Nanobody variants against a bacterial ABM domain-containing protein

The nanobody covered a largely helical surface of the target, a bacterial ABM domain-containing protein, where a hydrophobic patch lay beside a charged strand. All structures and binding outcomes here came from computation, and none was measured.

Target sequence: MSQPYLQVIAHYHAQPGAQEQVGALLARLAEHTRTEPANLYYEYFQSGSDPCHFVILEKYRDMHGLDEHRQTAHFQAIGIGQIIPLLARREVESHMVTPDS

Starting binder: QWQLVESGGGLVQAGGSLRLSCTASGFTFSDYFMGWYRQTAGNEREWVAWITTRGTAFYADSVKGRFTISRDNAKNTVYLQMNSLKPEDTAVYYCAALYLNADSSRQRLYWGQGTPVTVSS

Predicted structure:
Amino acid sequence: MSQPYLQVIAHYHAQPGAQEQVGALLARLAEHTRTEPANLYYEYFQSGSDPCHFVILEKYRDMHGLDEHRQTAHFQAIGIGQIIPLLARREVESHMVTPDS
Amino acid sequence: QWQLVESGGGLVQAGGSLRLSCTASGFTFSDYFMGWYRQTAGNEREWVAWITTRGTAFYADSVKGRFTISRDNAKNTVYLQMNSLKPEDTAVYYCAALYLNADSSRQRLYWGQGTPVTVSS
């Protein structure tokens, strides 16, 4: 039986010229995030048409798992402390998914 | 119109202390993460510290144990107490405000104008 999960979709738009550094920081953030007990999936992608645009797909058991992720030392140090100042824009959406099959 | 105004920078001898302040207006201060960054000429802005809406603080490794971030929501002010200063702490220090729990469409990061700190040997 498939269990519900929280799907998180984050859009990071790097400032012009910062895309390579953002990508390197995302690689480190992803590595740490995958060690979180509540993280079910974490992968990031760079847009083929806009190299400054990254999409991060994340899955957690529920909103509690996402709240725990946001409180981790690696999210605070890498995500907030280093990535955010390199972004022109950041958008994050989430919703619960109930798998059908 | 939002505003972030830093103060408290200046010239100090190595080993000395400074306390930076940043006063905010034009947004609900208690809903924002507050932080400090620094920048030297020709380099990228470097994260120094953040403090959450609930008062939990995080620090870059280079300043841990020497710097303390705090906030006073009644005064719309975030502080950075900088102790045991080193010449490599010389930079322009910027206040930042981040709305982290934005709705599903947008989040924002606001920057102050900066306050210079010079640490002489």

Numbering is sequential along each chain and follows no antibody scheme. At the start, binder F33, W50 and L98 gathered around target I80, while CDR3 reached the strand at target R90 and E91. Each mutant was made from the baseline, the best design up to that point, and its edits were carried forward only if it ranked higher.

1. With Q107R introduced, the predicted affinity of the binder fell. Q107, in CDR3, had hydrogen-bonded to target R90. Placing a second arginine there may have caused repulsion, but the mutant could not be positioned reliably on the target, so its contacts were unknown.

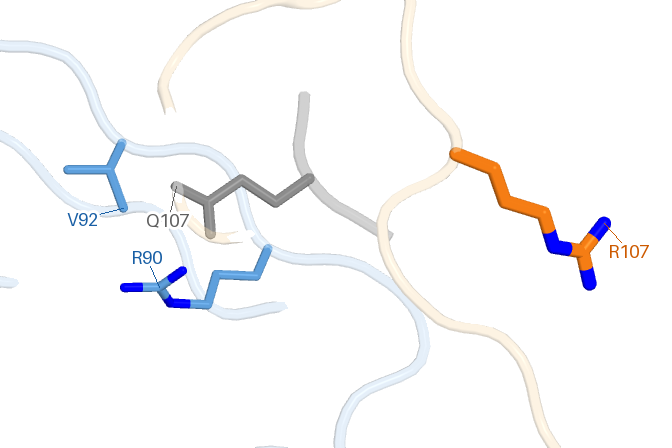
Q107R laid onto the earlier pose near target R90 and V92, with the old side chain gray, the new one orange and target residues blue. Each close-up shows one of several predicted models, with close polar atoms joined by dashes; only those that persist from model to model count as bonds in the text.

2. Under N101Q/Q107V, interaction with the target was predicted to be disfavoured. In CDR3, N101 had only grazed target R70, whereas Q107 had made a hydrogen bond that a valine side chain cannot form. That loss was a plausible cause, though no dependable model of the complex emerged and the edits were not separated.

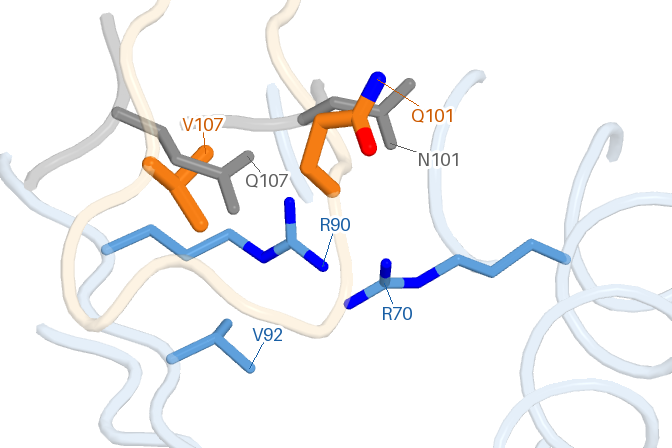
N101Q/Q107V with target R70, R90 and V92.

3. D103G/S105A: predicted binding deteriorated versus the baseline. Both CDR3 residues had lightly brushed target V92, and S105 also target E91. Such marginal contacts did not explain the result, and the mutant's placement was uncertain. Glycine may have made the loop too flexible.

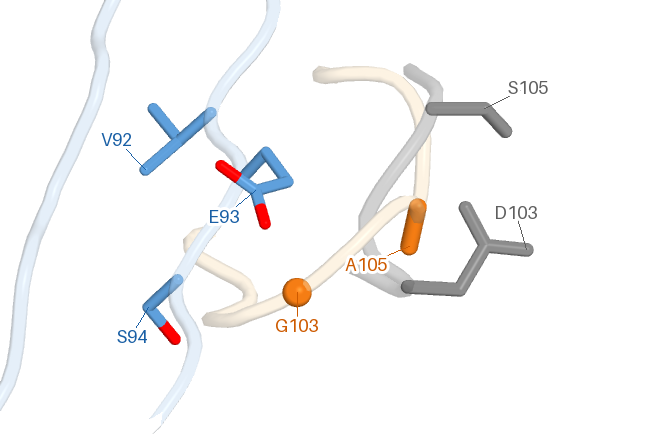
D103G/S105A with target V92, E93 and S94.

4. The A102L mutant gained a great deal of predicted affinity and became the baseline. The CDR3 alanine had made no consistent contact, but leucine lay against target R70 and F75 and formed a backbone hydrogen bond to that arginine. Binder D103 gained a salt bridge to target R70, and binder N101 and S104 gained backbone hydrogen bonds to target R90, although framework Y37 lost contact with target P85. The larger hydrophobic side chain probably anchored the loop where its neighbours could bond.

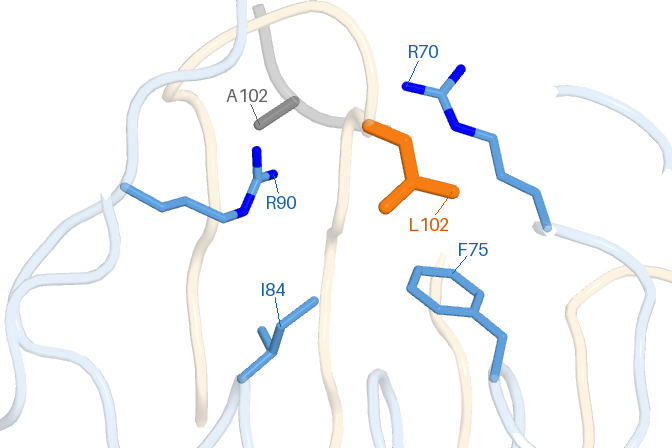
A102L with target R70, F75, I84 and R90, the old binder laid onto the new pose.

5. Next to the baseline, the L109F mutant was predicted to bind worse. Either side chain at this CDR3 position rested on target P85, so the ring found no new partner. Binder L102 gained a backbone hydrogen bond to target R90 while binder Q107 lost its bond there, suggesting that the extra bulk disturbed the loop.

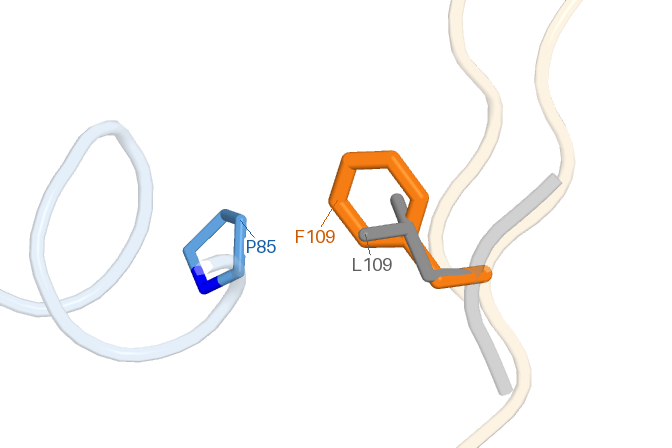
L109F beside target P85.

6. The binder carrying L100D/S105E fell far short of the baseline in modelled binding. In CDR3, L100 had covered target I80 and I84, and S105 had skimmed target R90; neither acidic replacement kept a stable contact. Binder N101, L102 and S104 lost their backbone hydrogen bonds, though Y37 regained target P85. A carboxylate is costly to bury against isoleucines, making L100D the likelier cause, but it was not tested alone.

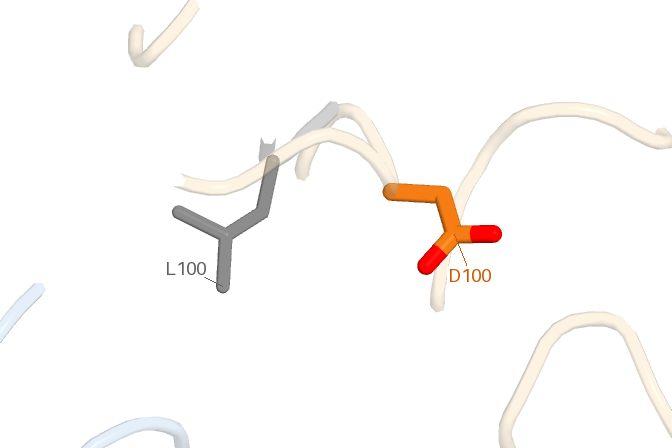
L100D, the old binder laid onto the new pose, with no target residue close enough to draw.

7. With N101P/S104D introduced, computed affinity fell sharply. Both CDR3 positions lost their backbone hydrogen bonds to target R90. P101 bonded instead to target R70, and D104 made only glancing contact with target R90 and V92. Added packing by binder Y37 and Q107 did not compensate. Proline restricts the backbone and lacks an amide hydrogen, but either edit could have spoiled the fit to the strand.

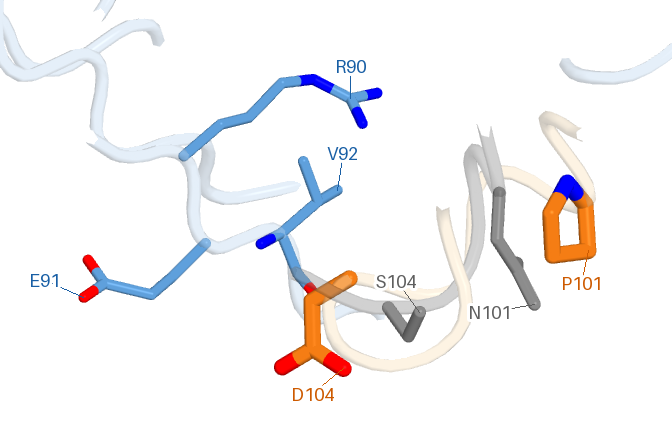
N101P/S104D with target R90, E91 and V92.

8. Under F33R/T52Q, interaction with the target was predicted to be favoured, and both edits joined A102L in the baseline. In CDR1, R33 kept the phenylalanine's contact with target I80, presumably through its aliphatic stem. In CDR2, T52 had scarcely reached target Q76, whereas the longer glutamine both pressed against it and hydrogen-bonded to it. That was the visible gain, although neither edit was isolated.

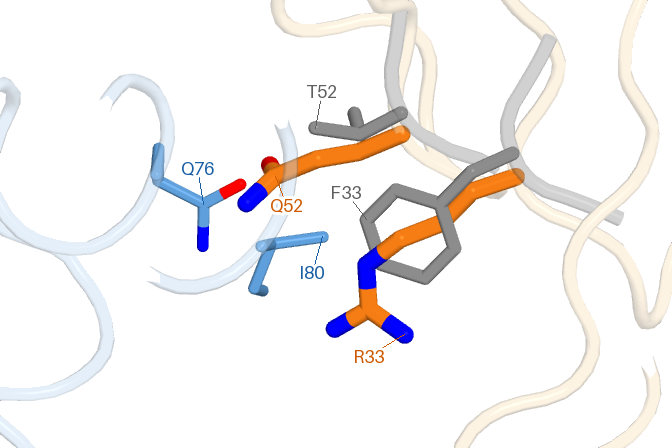
F33R/T52Q with target Q76 and I80.

9. L100N/R106K: modelled binding weakened versus the baseline. Neither new CDR3 residue engaged the target consistently, so the leucine's packing on target I80 and I84 and the arginine's backbone bond to target R90 disappeared. Binder N101 and S104 also released target R90, and L102 moved its backbone bond there from target R70. Binder Y37 and W111 picked up target P85, apparently too little to replace the loop's lost support.

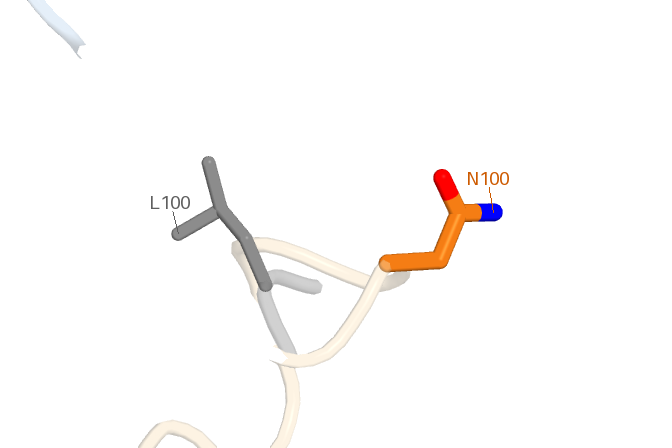
L100N, the old binder laid onto the new pose, with no target residue near enough to show.

10. The L102F mutant lost predicted affinity. Phenylalanine still lay against target R70 and F75, but without the leucine's backbone hydrogen bond. Binder D103 lost its salt bridge and R106 its backbone bond to target R90, while binder Q52 gained a bond to target Q71. The rigid ring probably fitted only by displacing the surrounding loop.

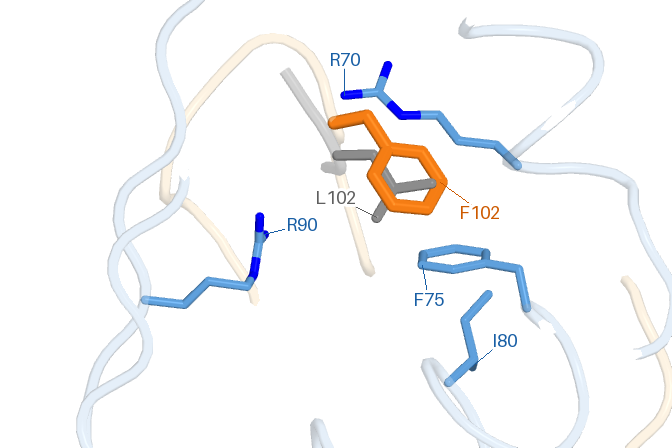
L102F with target R70, F75, I80 and R90.

11. Compared with the baseline, the L102D mutant was expected to bind less well. Aspartate retained both interactions with target R70 but lost target F75, and binder S104 and R106 lost their backbone bonds to target R90. Binder Y37 regained target P85. A negative charge near the arginine seemed a poor substitute for hydrophobic contact with the aromatic ring.

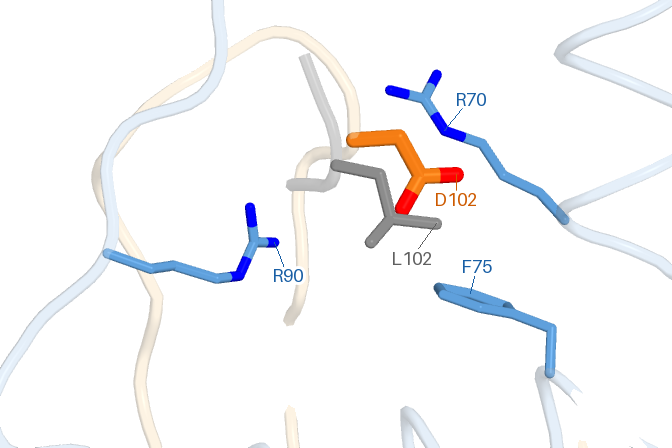
L102D with target R70, F75 and R90.

12. The binder carrying L100S/L109W greatly underperformed the baseline in predicted binding. Serine gave up target I80 and I84, while tryptophan reached target I84 as well as P85. Binder N101 and S104 lost their backbone bonds, L102 switched its bond from target R70 to R90, and binder Q52 gained one to target Q71. The losses echoed the other polar replacements of L100, suggesting that bulk elsewhere in CDR3 could not stand in for it.

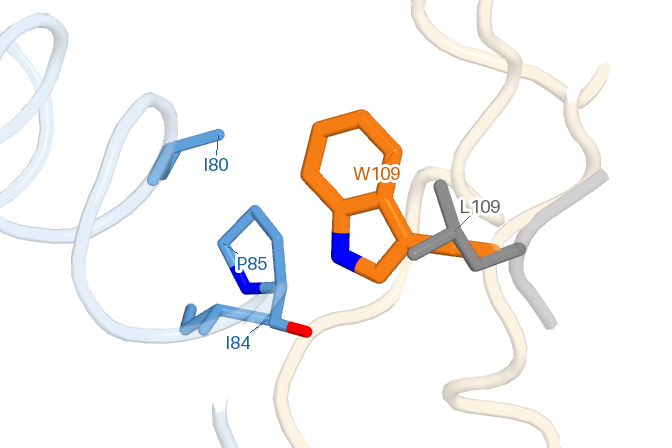
L109W with target I80, I84 and P85.

13. With L100V/S105Y introduced, modelled affinity declined. Valine, though hydrophobic, lost target I80 and only brushed target I84 and R90. Tyrosine touched target R90 as lightly as serine had, and binder R106 lost its backbone bond there. Position 100 seemed to need leucine's reach as well as its nonpolar character, though the tyrosine may have contributed.

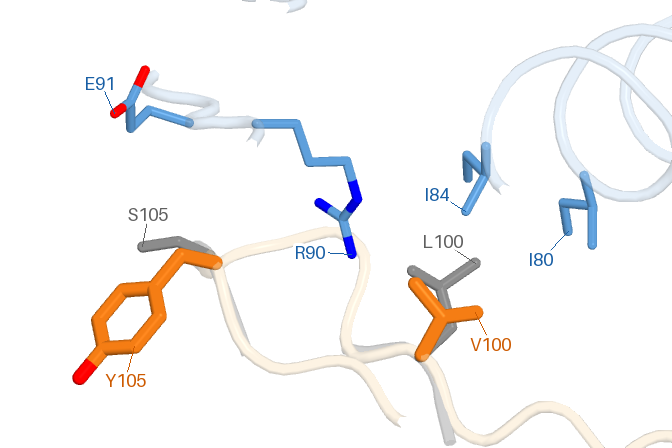
L100V/S105Y with target I80, I84, R90 and E91.

14. Under L102E/D103Y, the computed interaction was strongly disfavoured. Glutamate, like aspartate, held on to target R70 but not F75. Y103 exchanged the salt bridge to target R70 for packing on target M63 and a hydrogen bond to target D67. These new contacts were apparently worth much less than the two they replaced.

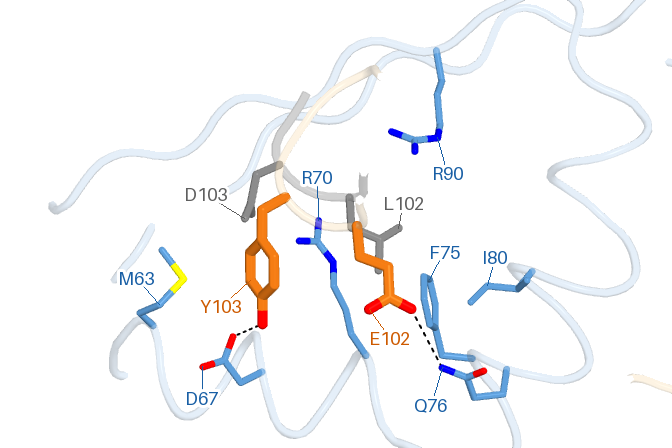
L102E/D103Y with target M63, D67, R70, F75, Q76, I80 and R90.

15. L102W: predicted binding dropped below the baseline. Tryptophan kept the packing on target R70 and F75 but lost the backbone bond, and binder D103's salt bridge and N101's bond to target R90 went too. Binder Q52 shifted its hydrogen bond from target Q76 to Q71, and binder L100 gained contact with target R90. As with phenylalanine, an aromatic side chain appeared too bulky to preserve the loop's polar contacts.

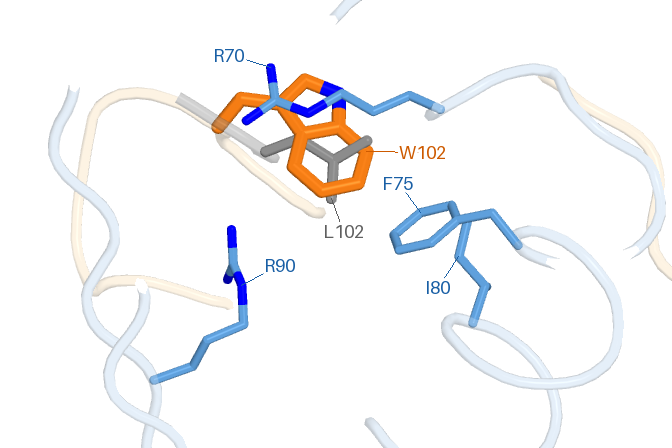
L102W with target R70, F75, I80 and R90.

16. The S105T/Q107R mutant lost computed affinity. T105 settled against target E91, and R107 bonded to the backbone of target L87 in place of R90. Binder N101, S104 and R106 all lost backbone bonds to target R90, while only L102 gained one. This fitted the earlier result for Q107R alone and suggested that a positive charge there unsettled the loop.

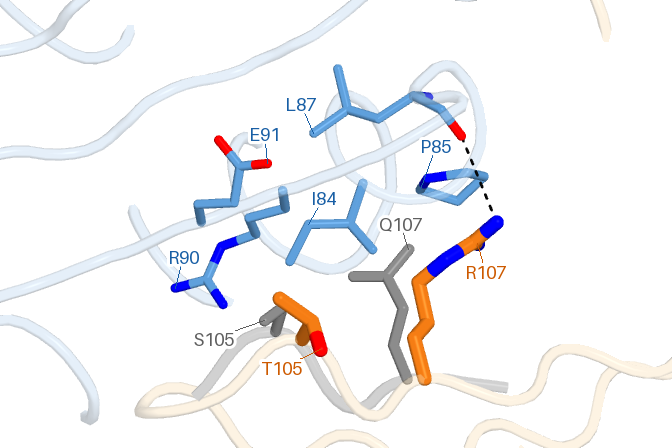
S105T/Q107R with target I84, P85, L87, R90 and E91.

17. Next to the baseline, the L98Y mutant was predicted to bind far worse. L98, near the start of CDR3, had been in only faint contact with target I80; tyrosine packed against it, and binder R106 lost its backbone bond to target R90. These changes did not explain so large a drop, though crowding or a buried hydroxyl might.

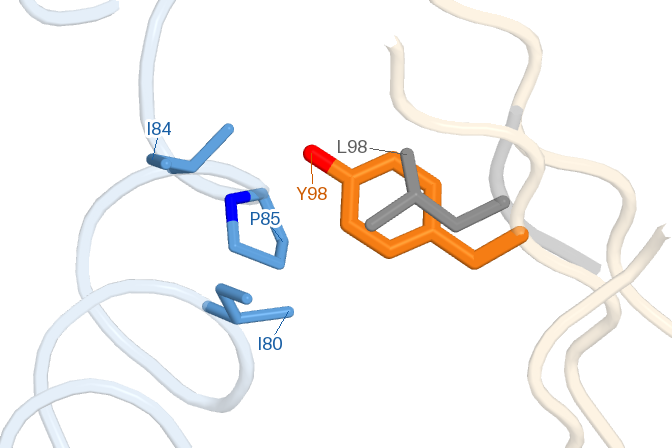
L98Y with target I80, I84 and P85.

18. The binder carrying W50T outperformed the baseline in predicted binding, and the edit was kept. The CDR2 tryptophan had rested on target G81, which threonine hardly reached, but binder L98 gained packing on target I84. Removing the large ring may have let the neighbouring hydrophobic surfaces sit closer together.

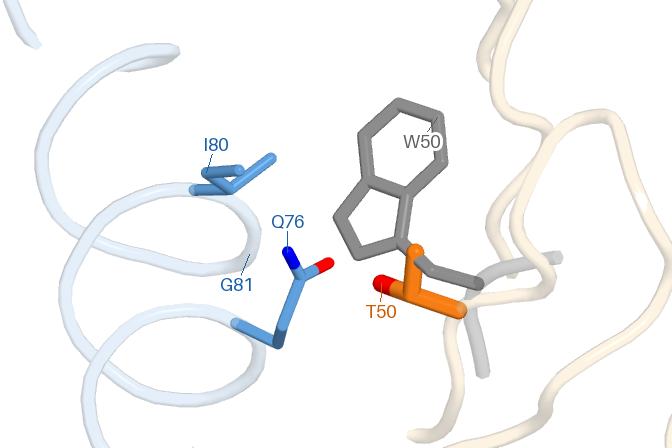
W50T with target Q76, I80 and G81.

The best design overall carried F33R/W50T/T52Q/A102L. It ranked far above the start in predicted binding, and its interface was modelled with confidence.

Final binder: QWQLVESGGGLVQAGGSLRLSCTASGFTFSDYRMGWYRQTAGNEREWVATIQTRGTAFYADSVKGRFTISRDNAKNTVYLQMNSLKPEDTAVYYCAALYLNLDSSRQRLYWGQGTPVTVSS

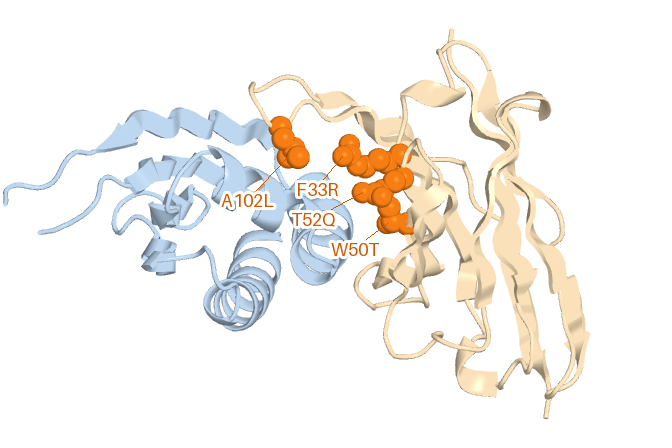
The whole final complex, with the target pale blue, the binder pale orange and the side chains that differ from the start as orange spheres.

The predictions favoured a CDR3 that laid medium-sized hydrophobic side chains on the helical surface: binder L98 on target I84, L100 on target I80 and I84, L102 on target R70 and F75, and L109 on target P85. They also favoured polar contacts with the target's arginines. Binder D103 paired with target R70, while target R90 was held by backbone hydrogen bonds with binder N101, S104 and R106 and by the neutral side chains of S105 and Q107.

Outside CDR3, the models preferred threonine to tryptophan at binder position 50, and favoured R33 and Q52 as a pair against target I80 and Q76. Binder Y37, W47 and F58 along the helical surface and E44 at target Q21 completed the interface but were never varied.

The predictions argued against aromatics at binder positions 98, 102 and 109, alanine or an acid at 102, and arginine at 107. Shorter or polar residues at 100 and replacements at 101 and 103 to 106 also fared poorly, though only as parts of paired edits. Across the series, a new contact rarely helped predicted binding when it came at the expense of the bonds to target R70 and R90.